Target, gas vesicle protein: MYTYAFFKSPKHPLQLTEGIAGDLAVIERGVLSALVEPDLEFENIQNDDTQLVQAVLTHDRVICDLFWQVTILPLRFGTQFLSYDRLIDHLSENHEKYLEKLNQLEGKAEYRLKLTPIELELPANPETNGSMKGRDYFQAKKQQYQARLDQQDQQQQELQQILSEIEQVYPNTKLKEGADGIDKLYLLIDKREEMTLYQHLNEWQNQYPHWEMGLGEALPPYHFV

Starting nanobody: EVQLVESGGGLVQPGGSLRLSCAASGFSLSRFANSWVRQAPGKGLEWIGRISEDGSTDYNPSLKSLVTISRDNSKNTLYLQMNSLRAEDTATYYCATEIRLSDWPPLDYWGQGTTVTVSS

The predicted pose of the binder on its target:
């Protein structure tokens, strides 16, 4: 039983689209529901690279479509239960745990904030000034090197200030440091506070002109489950 | 169905301009980072640039002054504007999406490509 997400059984009908290869269905157990694709032959998909990529993208689209209709616990791509009965047993065994998580996530979305340092103009490279010679040349090179170090120190201090200010406003944050030196923050925020988030971002962008701050769209709470 | 379909290729004179399109269906382009890549005949792949989920762009330094990448989220379409085209810009141009889901290895999804020929 291929399974997309768990959610509280809604009081309204869901608008369901087509899944990876066929129709979606809702399985209910008490106040919990699961979105499934009962006829999916997943083993056939994972052996074909083209079908695998299409399935991953469709899984994500199905999760995103459902997220805008009801509070969800998104499941990882490829999550399967051996049978209907095994899925029902799983929901029963985890009933209180999943309800508590769903209550914590209600009305909230995940946002990704990317922090990118902006390169600053440094003193002119002394090699572009062909009239410099001897001691004057070495002093200019030393000044250029020191300016580069000062820029790096200022950027690092600003990063720590930015992270501290964000955490004070949004305590539900998760930092993921990129291999490229670009930090990504994941924020769990009430969707009704999205405009306030943009206002804070604009204020931080003005306070820290040496940083570019990019905010992604509202997403299912992949990092907060 | 998930698709990336490039269009807008063809024959163009040196010094001309061209805008390529990449229409996505079955998923939202803004969900992921998107790239343009090209392959000249008998050559390897050359990365042109990327647009991130937040709309920020990053370019191959050798092409930065000649190309612009944009995305229209309402049309779910990625664009590549190319200016001052030369014969060396003759290539097949591909759009690609970088798929990054939690707990899954990164994957790339590519369109079939569109051919640009720059010839006098």
């Amino acid at each position: 039983m291929y399974t997309y997400a768990f959610f509280k059984s809604p009081k309204h009908p869901l608008q369901l689209t087509e899944g990876i290869a066929g129709d979606l269905a809702v399985i209910e157990r008490g106040v919990l529901s699961a979105l499934v694709e009962p006829d999916l032959e997943f083993e056939n998909i994972q052996n074909d690279d083209t079908q695998l990529v299409q399935a991953v993208l469709t899984h994500d689209r199905v999760i995103c479509d459902l997220f805008w209709q009801v509070t969800i616990l998104p499941l990882r791509f490829g999550t399967q239960f051996l049978s209907y009965d095994r899925l029902i047993d799983h929901l029963s065994e985890n009933h209180e745990k999943y309800l508590e998580k769903l209550n914590q996530l209600e009305g909230k979305a995940e946002y990704r904030l990317k922090l990118t340092p902006i390169e600053l103009e440094l003193p002119a490279n002394p090699e572009t000034n062909g009239s410099m010679k001897g001691r004057d040349y070495f002093q200019a090179k030393k000044q250029q090197y020191q300016a580069r170090l000062d820029q790096q120190d200022q950027q690092q201090q600003e990063l720590q200030q930015i992270l501290s200010e964000i955490e004070q406003v949004y305590p539900n944050t998760k930092l993921k440091e990129g291999a490229d030196g670009i930090d990504k923050l994941y924020l769990l925020i009430d969707k009704r506070e999205e405009m306030t988030l943009y206002q804070h971002l604009n204020e931080w962008q003005n306070q820290y002109p040496h940083w570019e701050m990019g905010l992604g769209e509202a997403l299912p709470p992949y990092h907060f489950v | 169905e998930v698709q990336l379909v490039e269009s807008g290729g063809g024959l163009v004179q040196p010094g001309g301009s061209l805008r390529l399109s990449c229409a996505a269906s079955g998923f939202s382009l803004s969900r992921f980072a998107n790239s343009w890549v090209r392959q000249a005949p008998g050559k390897g792949l050359e990365w042109i640039g990327r647009i991130s989920e937040d709309g920020s762009t990053d370019y191959n330094p050798s092409l930065k002054s000649l190309v612009t990448i944009s995305r229209d989220n309402s049309k779910n379409t990625l664009y590549l504007q190319m200016n001052s085209l030369r014969a060396e810009d003759t290539a097949t141009y591909y759009c690609a999406t970088e798929i990054r889901l939690s707990d899954w290895p990164p994957l790339d999804y590519w369109g079939q490509g569109t051919t640009v020929t720059v010839s006098s």

Every structure and binding outcome here is a computed prediction, and none is measured in an experiment.

## Trial 1: Phe27

Q: Is the binder replacement p.Phe27Tyr favourable for binding?

A: Yes, it is predicted to be, and this variant becomes the incumbent, the best design so far. Either CDR1 ring rests on target Leu57, while binder Tyr109 gains contact with target Gln54. The added hydroxyl has no evident partner, so the benefit may be indirect.

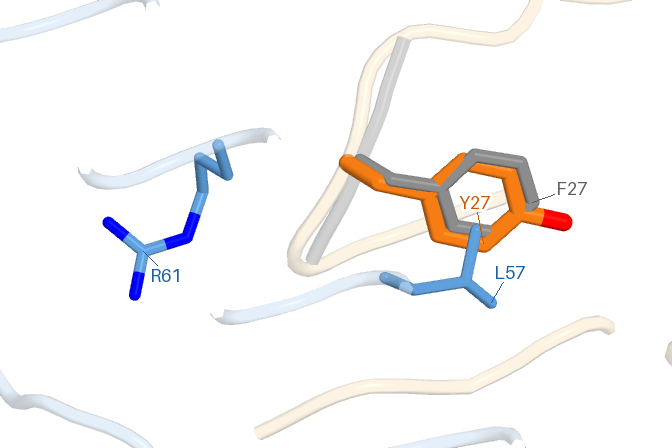
Binder p.Phe27Tyr, with the old side chain gray, the new one orange, and target Leu57 and Arg61 blue. Throughout, dashed lines are the polar contacts of just the one model drawn; only those that persist from model to model count as bonds in the text.

## Trial 2: Arg100

Q: Does p.Arg100Asp push affinity up or down?

A: Predicted affinity goes up, and the replacement is kept. The CDR3 arginine only grazes target Ala179, whereas aspartate forms salt bridges with target Arg112 and Lys184, although binder Asp54 loses its bridge to target Lys114. Removing a positive charge from these basic surroundings probably helps.

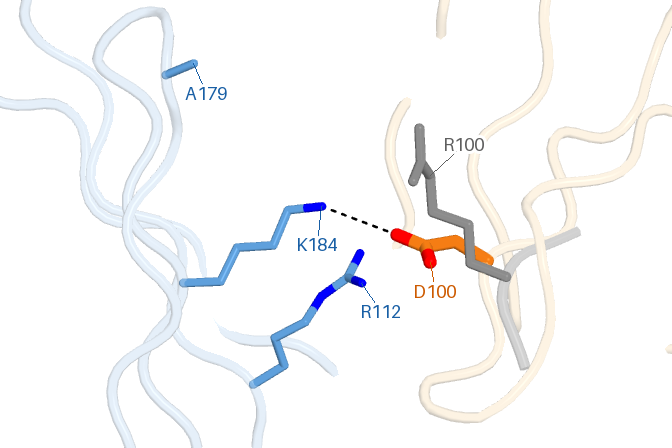
Binder p.Arg100Asp with target Arg112, Ala179 and Lys184.

## Trial 3: Ser56 and Ile99

Q: How does p.Ser56His + p.Ile99Gln alter the interaction?

A: The modelled interaction is greatly diminished, and the incumbent stays. In the incumbent, Ser56 of CDR2 hardly meets target Glu212, while Ile99 of CDR3 lies against target Leu57. A polar glutamine may suit that hydrophobic spot poorly, but the variant cannot be placed reliably, and neither replacement is tested alone.

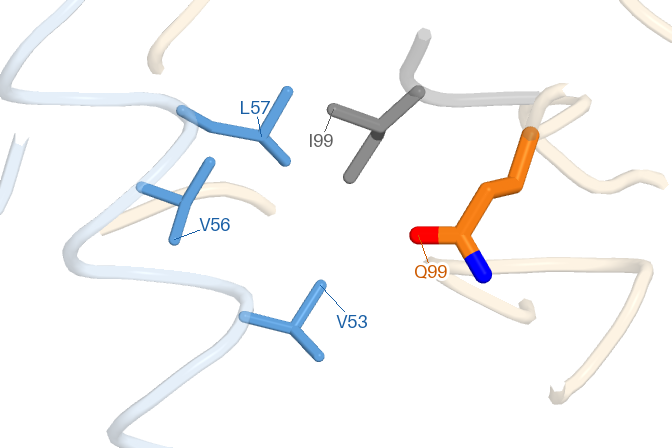
Binder p.Ile99Gln, overlaid on the incumbent's pose, with target Val53, Val56 and Leu57.

## Trial 4: Asp100 and Leu101

Q: Does p.Asp100Glu + p.Leu101Ile undermine or build on what the incumbent does well?

A: It builds on it, with a large predicted gain, and both replacements carry forward. In CDR3, Glu100 keeps the bridge to target Lys184, gives up Arg112 and hydrogen-bonds to the backbone of Ala179. Where leucine skims target Val56 and Asp60, Ile101 settles against Asp60 and Tyr222.

Neighbouring contacts shift too, with binder Trp104 now reaching target His59 and Arg76. The loop may fit more snugly, though neither replacement can claim the credit alone.

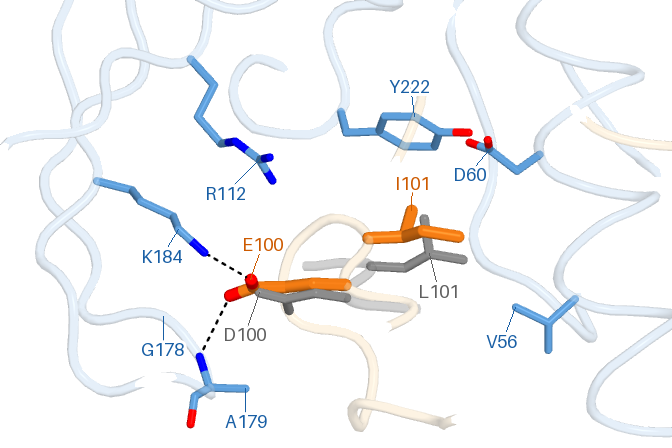
Binder p.Asp100Glu + p.Leu101Ile with target Val56, Asp60, Arg112, Ala179, Lys184 and Tyr222.

## Trial 5: Arg31

Q: Does p.Arg31Gly bring stronger binding than the incumbent's?

A: No, predicted binding weakens sharply, so arginine stays. This CDR1 residue forms a salt bridge with Asp60 on a target helix and leans on target Leu219. Glycine has no side chain for either job and merely brushes target Arg112, which probably explains the loss.

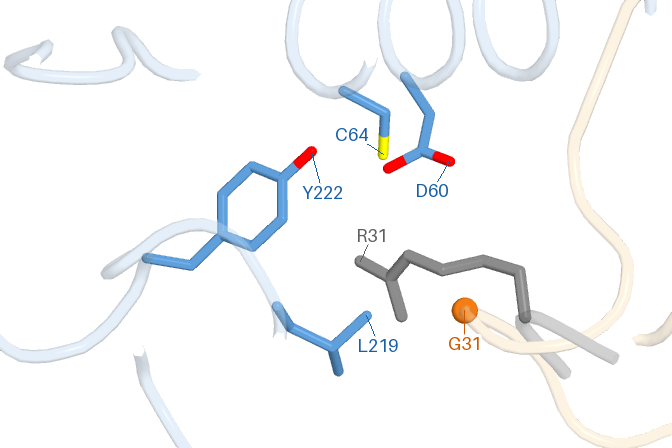
Binder p.Arg31Gly with target Asp60, Cys64, Leu219 and Tyr222.

## Trial 6: Ser52

Q: Would you call p.Ser52Asp favourable for binding?

A: It is predicted to be neutral, and is not kept. The CDR2 serine hydrogen-bonds to Lys114 on a target strand, while aspartate pairs with both Lys114 and Arg112. The cost of stripping water from these charges may cancel their attraction.

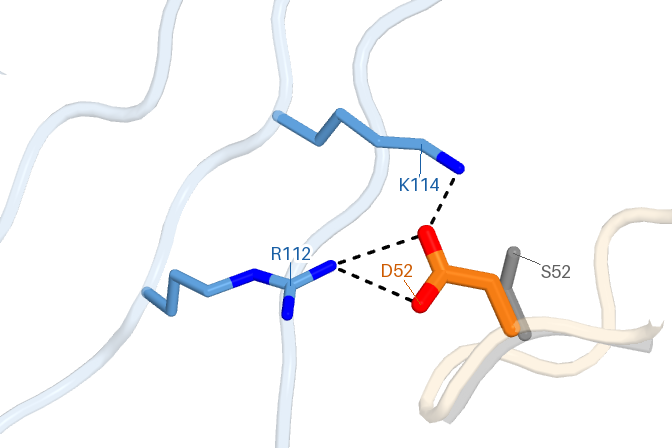
Binder p.Ser52Asp with target Arg112 and Lys114.

## Trial 7: Glu53 and Asp108

Q: Which way does p.Glu53Leu + p.Asp108Glu move affinity?

A: Neither way appreciably, the prediction suggests, so the incumbent stands. In CDR2, position 53 trades a salt bridge with target Arg112 for packing against Arg112 and Gly216, perhaps an even exchange. In CDR3, either acid at 108 scarcely reaches target Val53.

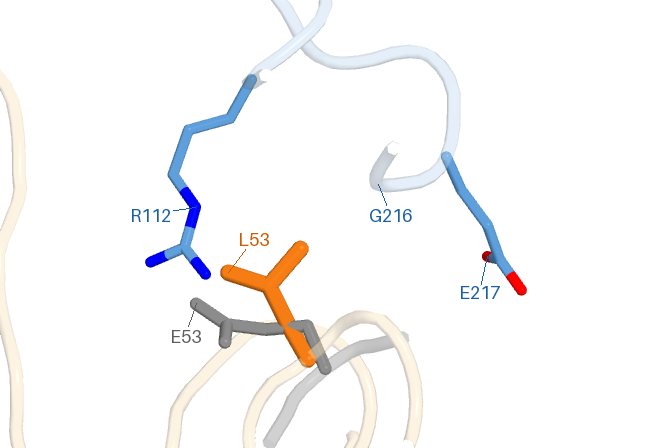
Binder p.Glu53Leu with target Arg112, Gly216 and Glu217.

## Trial 8: Leu107

Q: What does p.Leu107Pro do to the interaction?

A: The computed interaction is diminished, and leucine remains. This CDR3 side chain covers Val53 and Val56 on the target helix, whereas proline makes no lasting contact. Binder Ser102 also leaves target Tyr222. Lost hydrophobic packing is a likely cause, and proline may reshape the loop.

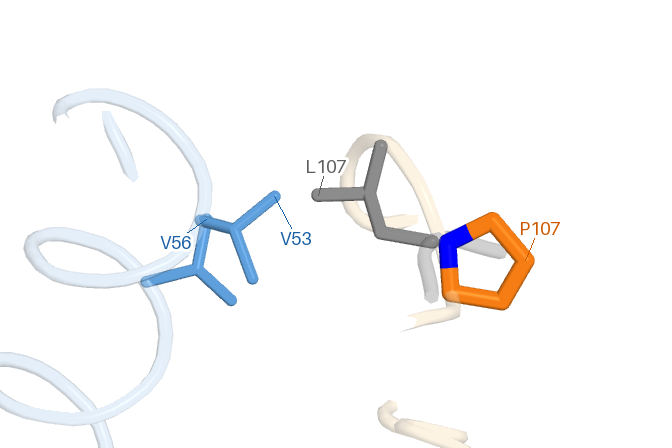
Binder p.Leu107Pro with target Val53 and Val56.

## Trial 9: Phe32 and Asp108

Q: Does p.Phe32Arg + p.Asp108Thr undermine or build on the incumbent's strengths?

A: It undermines them severely in the prediction, and is dropped. In CDR1, Arg32 retains phenylalanine's contact with target Leu57 and adds a bridge to Asp60, while CDR3 position 108 stays peripheral. However, binder Ile101 loses target Asp60 and Tyr222, and binder Glu100 loses target Lys184. Arginine may displace CDR3, but its effect is not separated from threonine's.

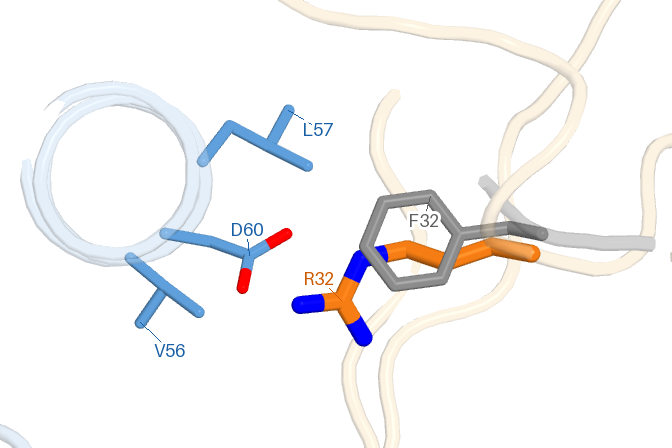
Binder p.Phe32Arg with target Val56, Leu57 and Asp60.

## Trial 10: Ser102

Q: Does p.Ser102Phe make binding stronger?

A: No, modelled binding weakens, and serine stays. Serine touches target Tyr222, and phenylalanine adds Arg76 and His223. Binder Asp103 gains a bridge to target Lys176, but binder Trp104 loses target His59 and Tyr222. The bulky ring may crowd this CDR3 neighbour.

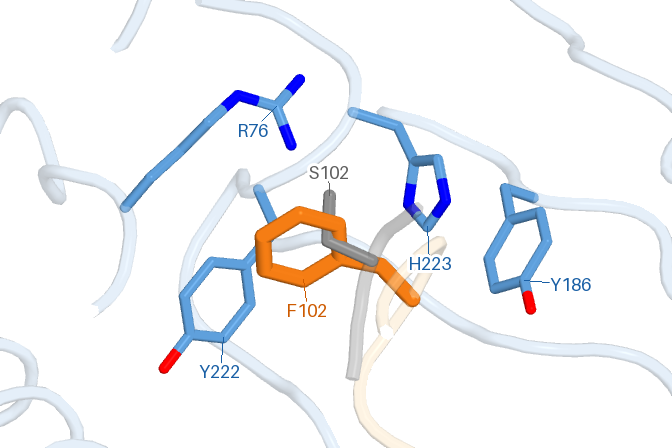
Binder p.Ser102Phe with target Arg76, Tyr186, Tyr222 and His223.

## Trial 11: Tyr27 and Asp54

Q: Is p.Tyr27Asn + p.Asp54Tyr a favourable change?

A: No, it is predicted to be strongly unfavourable, and the incumbent holds. In CDR2, Tyr54 hydrogen-bonds to target Arg112 and spreads over strands that aspartate hardly reaches. In CDR1, Asn27 still meets target Leu57, but binder Gly26 loses its backbone hydrogen bond to target Arg61, and binder Val2 and Tyr109 stop packing against target Gln54. The ring at 27 may brace this region, though either replacement could be responsible.

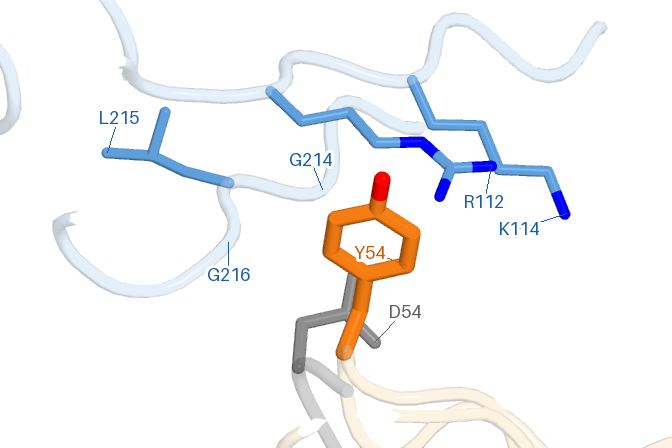
Binder p.Asp54Tyr with target Arg112, Lys114, Gly214, Leu215 and Gly216.

## Trial 12: Asp103

Q: Does p.Asp103Ser send affinity up or down?

A: Predicted affinity goes far down, so aspartate is retained. This CDR3 acid forms a salt bridge with Arg76 in a target loop, which the uncharged serine only grazes. No other contact changes, suggesting that the charge pair matters.

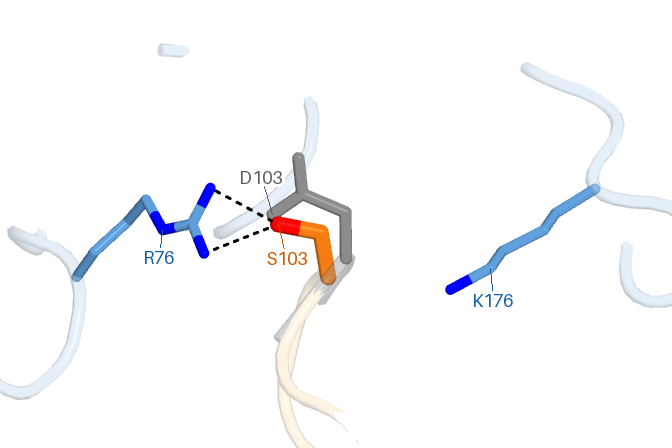
Binder p.Asp103Ser with target Arg76 and Lys176.

## Trial 13: Arg31

Q: How does p.Arg31Met change the interaction?

A: The predicted interaction is much diminished, and the incumbent remains. Methionine holds neither target Asp60 nor Leu219. Binder Val2 and Gly26 also lose their hydrogen bonds to the target helix, despite some new CDR3 contacts. Since glycine also fares badly, this position appears to need arginine's charged tip as well as its length.

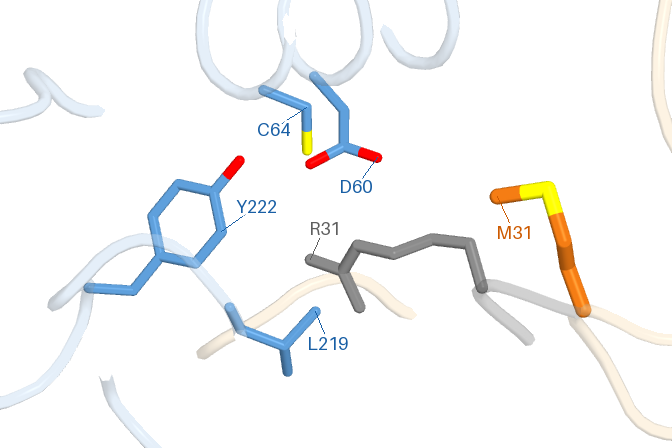
Binder p.Arg31Met with target Asp60, Cys64, Leu219 and Tyr222.

## Trial 14: Glu100

Q: Does p.Glu100Ile undermine or build on what the incumbent achieves?

A: Predicted binding keeps pace, and glutamate stays. Isoleucine gives up the bonds to target Ala179 and Lys184 and finds no stable partner, so the contacts do not explain the tie. The gain in trial 2 may owe more to removing arginine than to adding an acid.

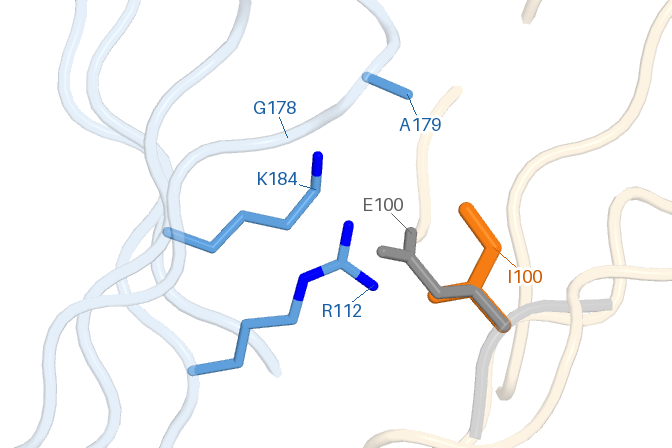
Binder p.Glu100Ile with target Arg112, Gly178, Ala179 and Lys184.

## What the target wants

The best design overall comes from trial 4. It carries p.Phe27Tyr + p.Arg100Glu + p.Leu101Ile, has a confidently modelled interface, and is predicted to bind far better than the start.

Final nanobody: EVQLVESGGGLVQPGGSLRLSCAASGYSLSRFANSWVRQAPGKGLEWIGRISEDGSTDYNPSLKSLVTISRDNSKNTLYLQMNSLRAEDTATYYCATEIEISDWPPLDYWGQGTTVTVSS

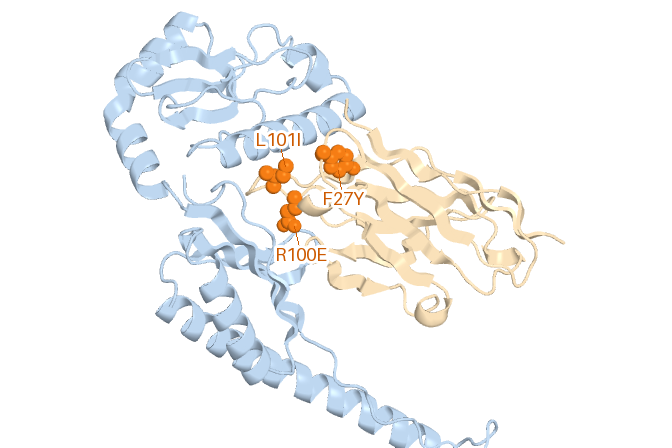
The final complex, with the target pale blue, the binder pale orange, and side chains that differ from the start as orange spheres.

The predictions favour keeping binder Arg31 opposite target Asp60, and binder Asp103 opposite target Arg76. They also favour covering the target helix at Val53, Val56 and Leu57 with aromatic or aliphatic side chains, here binder Tyr27, Phe32, Ile99, Leu107 and Tyr109. Around target Tyr222, the preferred binder arrangement is Ile101 and Trp104 with a small residue at 102.

The target's basic patch of Arg112, Lys114 and Lys184 appears more tolerant. Binder position 52 accepts serine or aspartate, and 100 accepts an acid or isoleucine, while arginine does less well. The predictions argue against neutralising binder 31 or 103, placing proline at 107, or adding bulk or charge that wins local contacts at the expense of the neighbours'.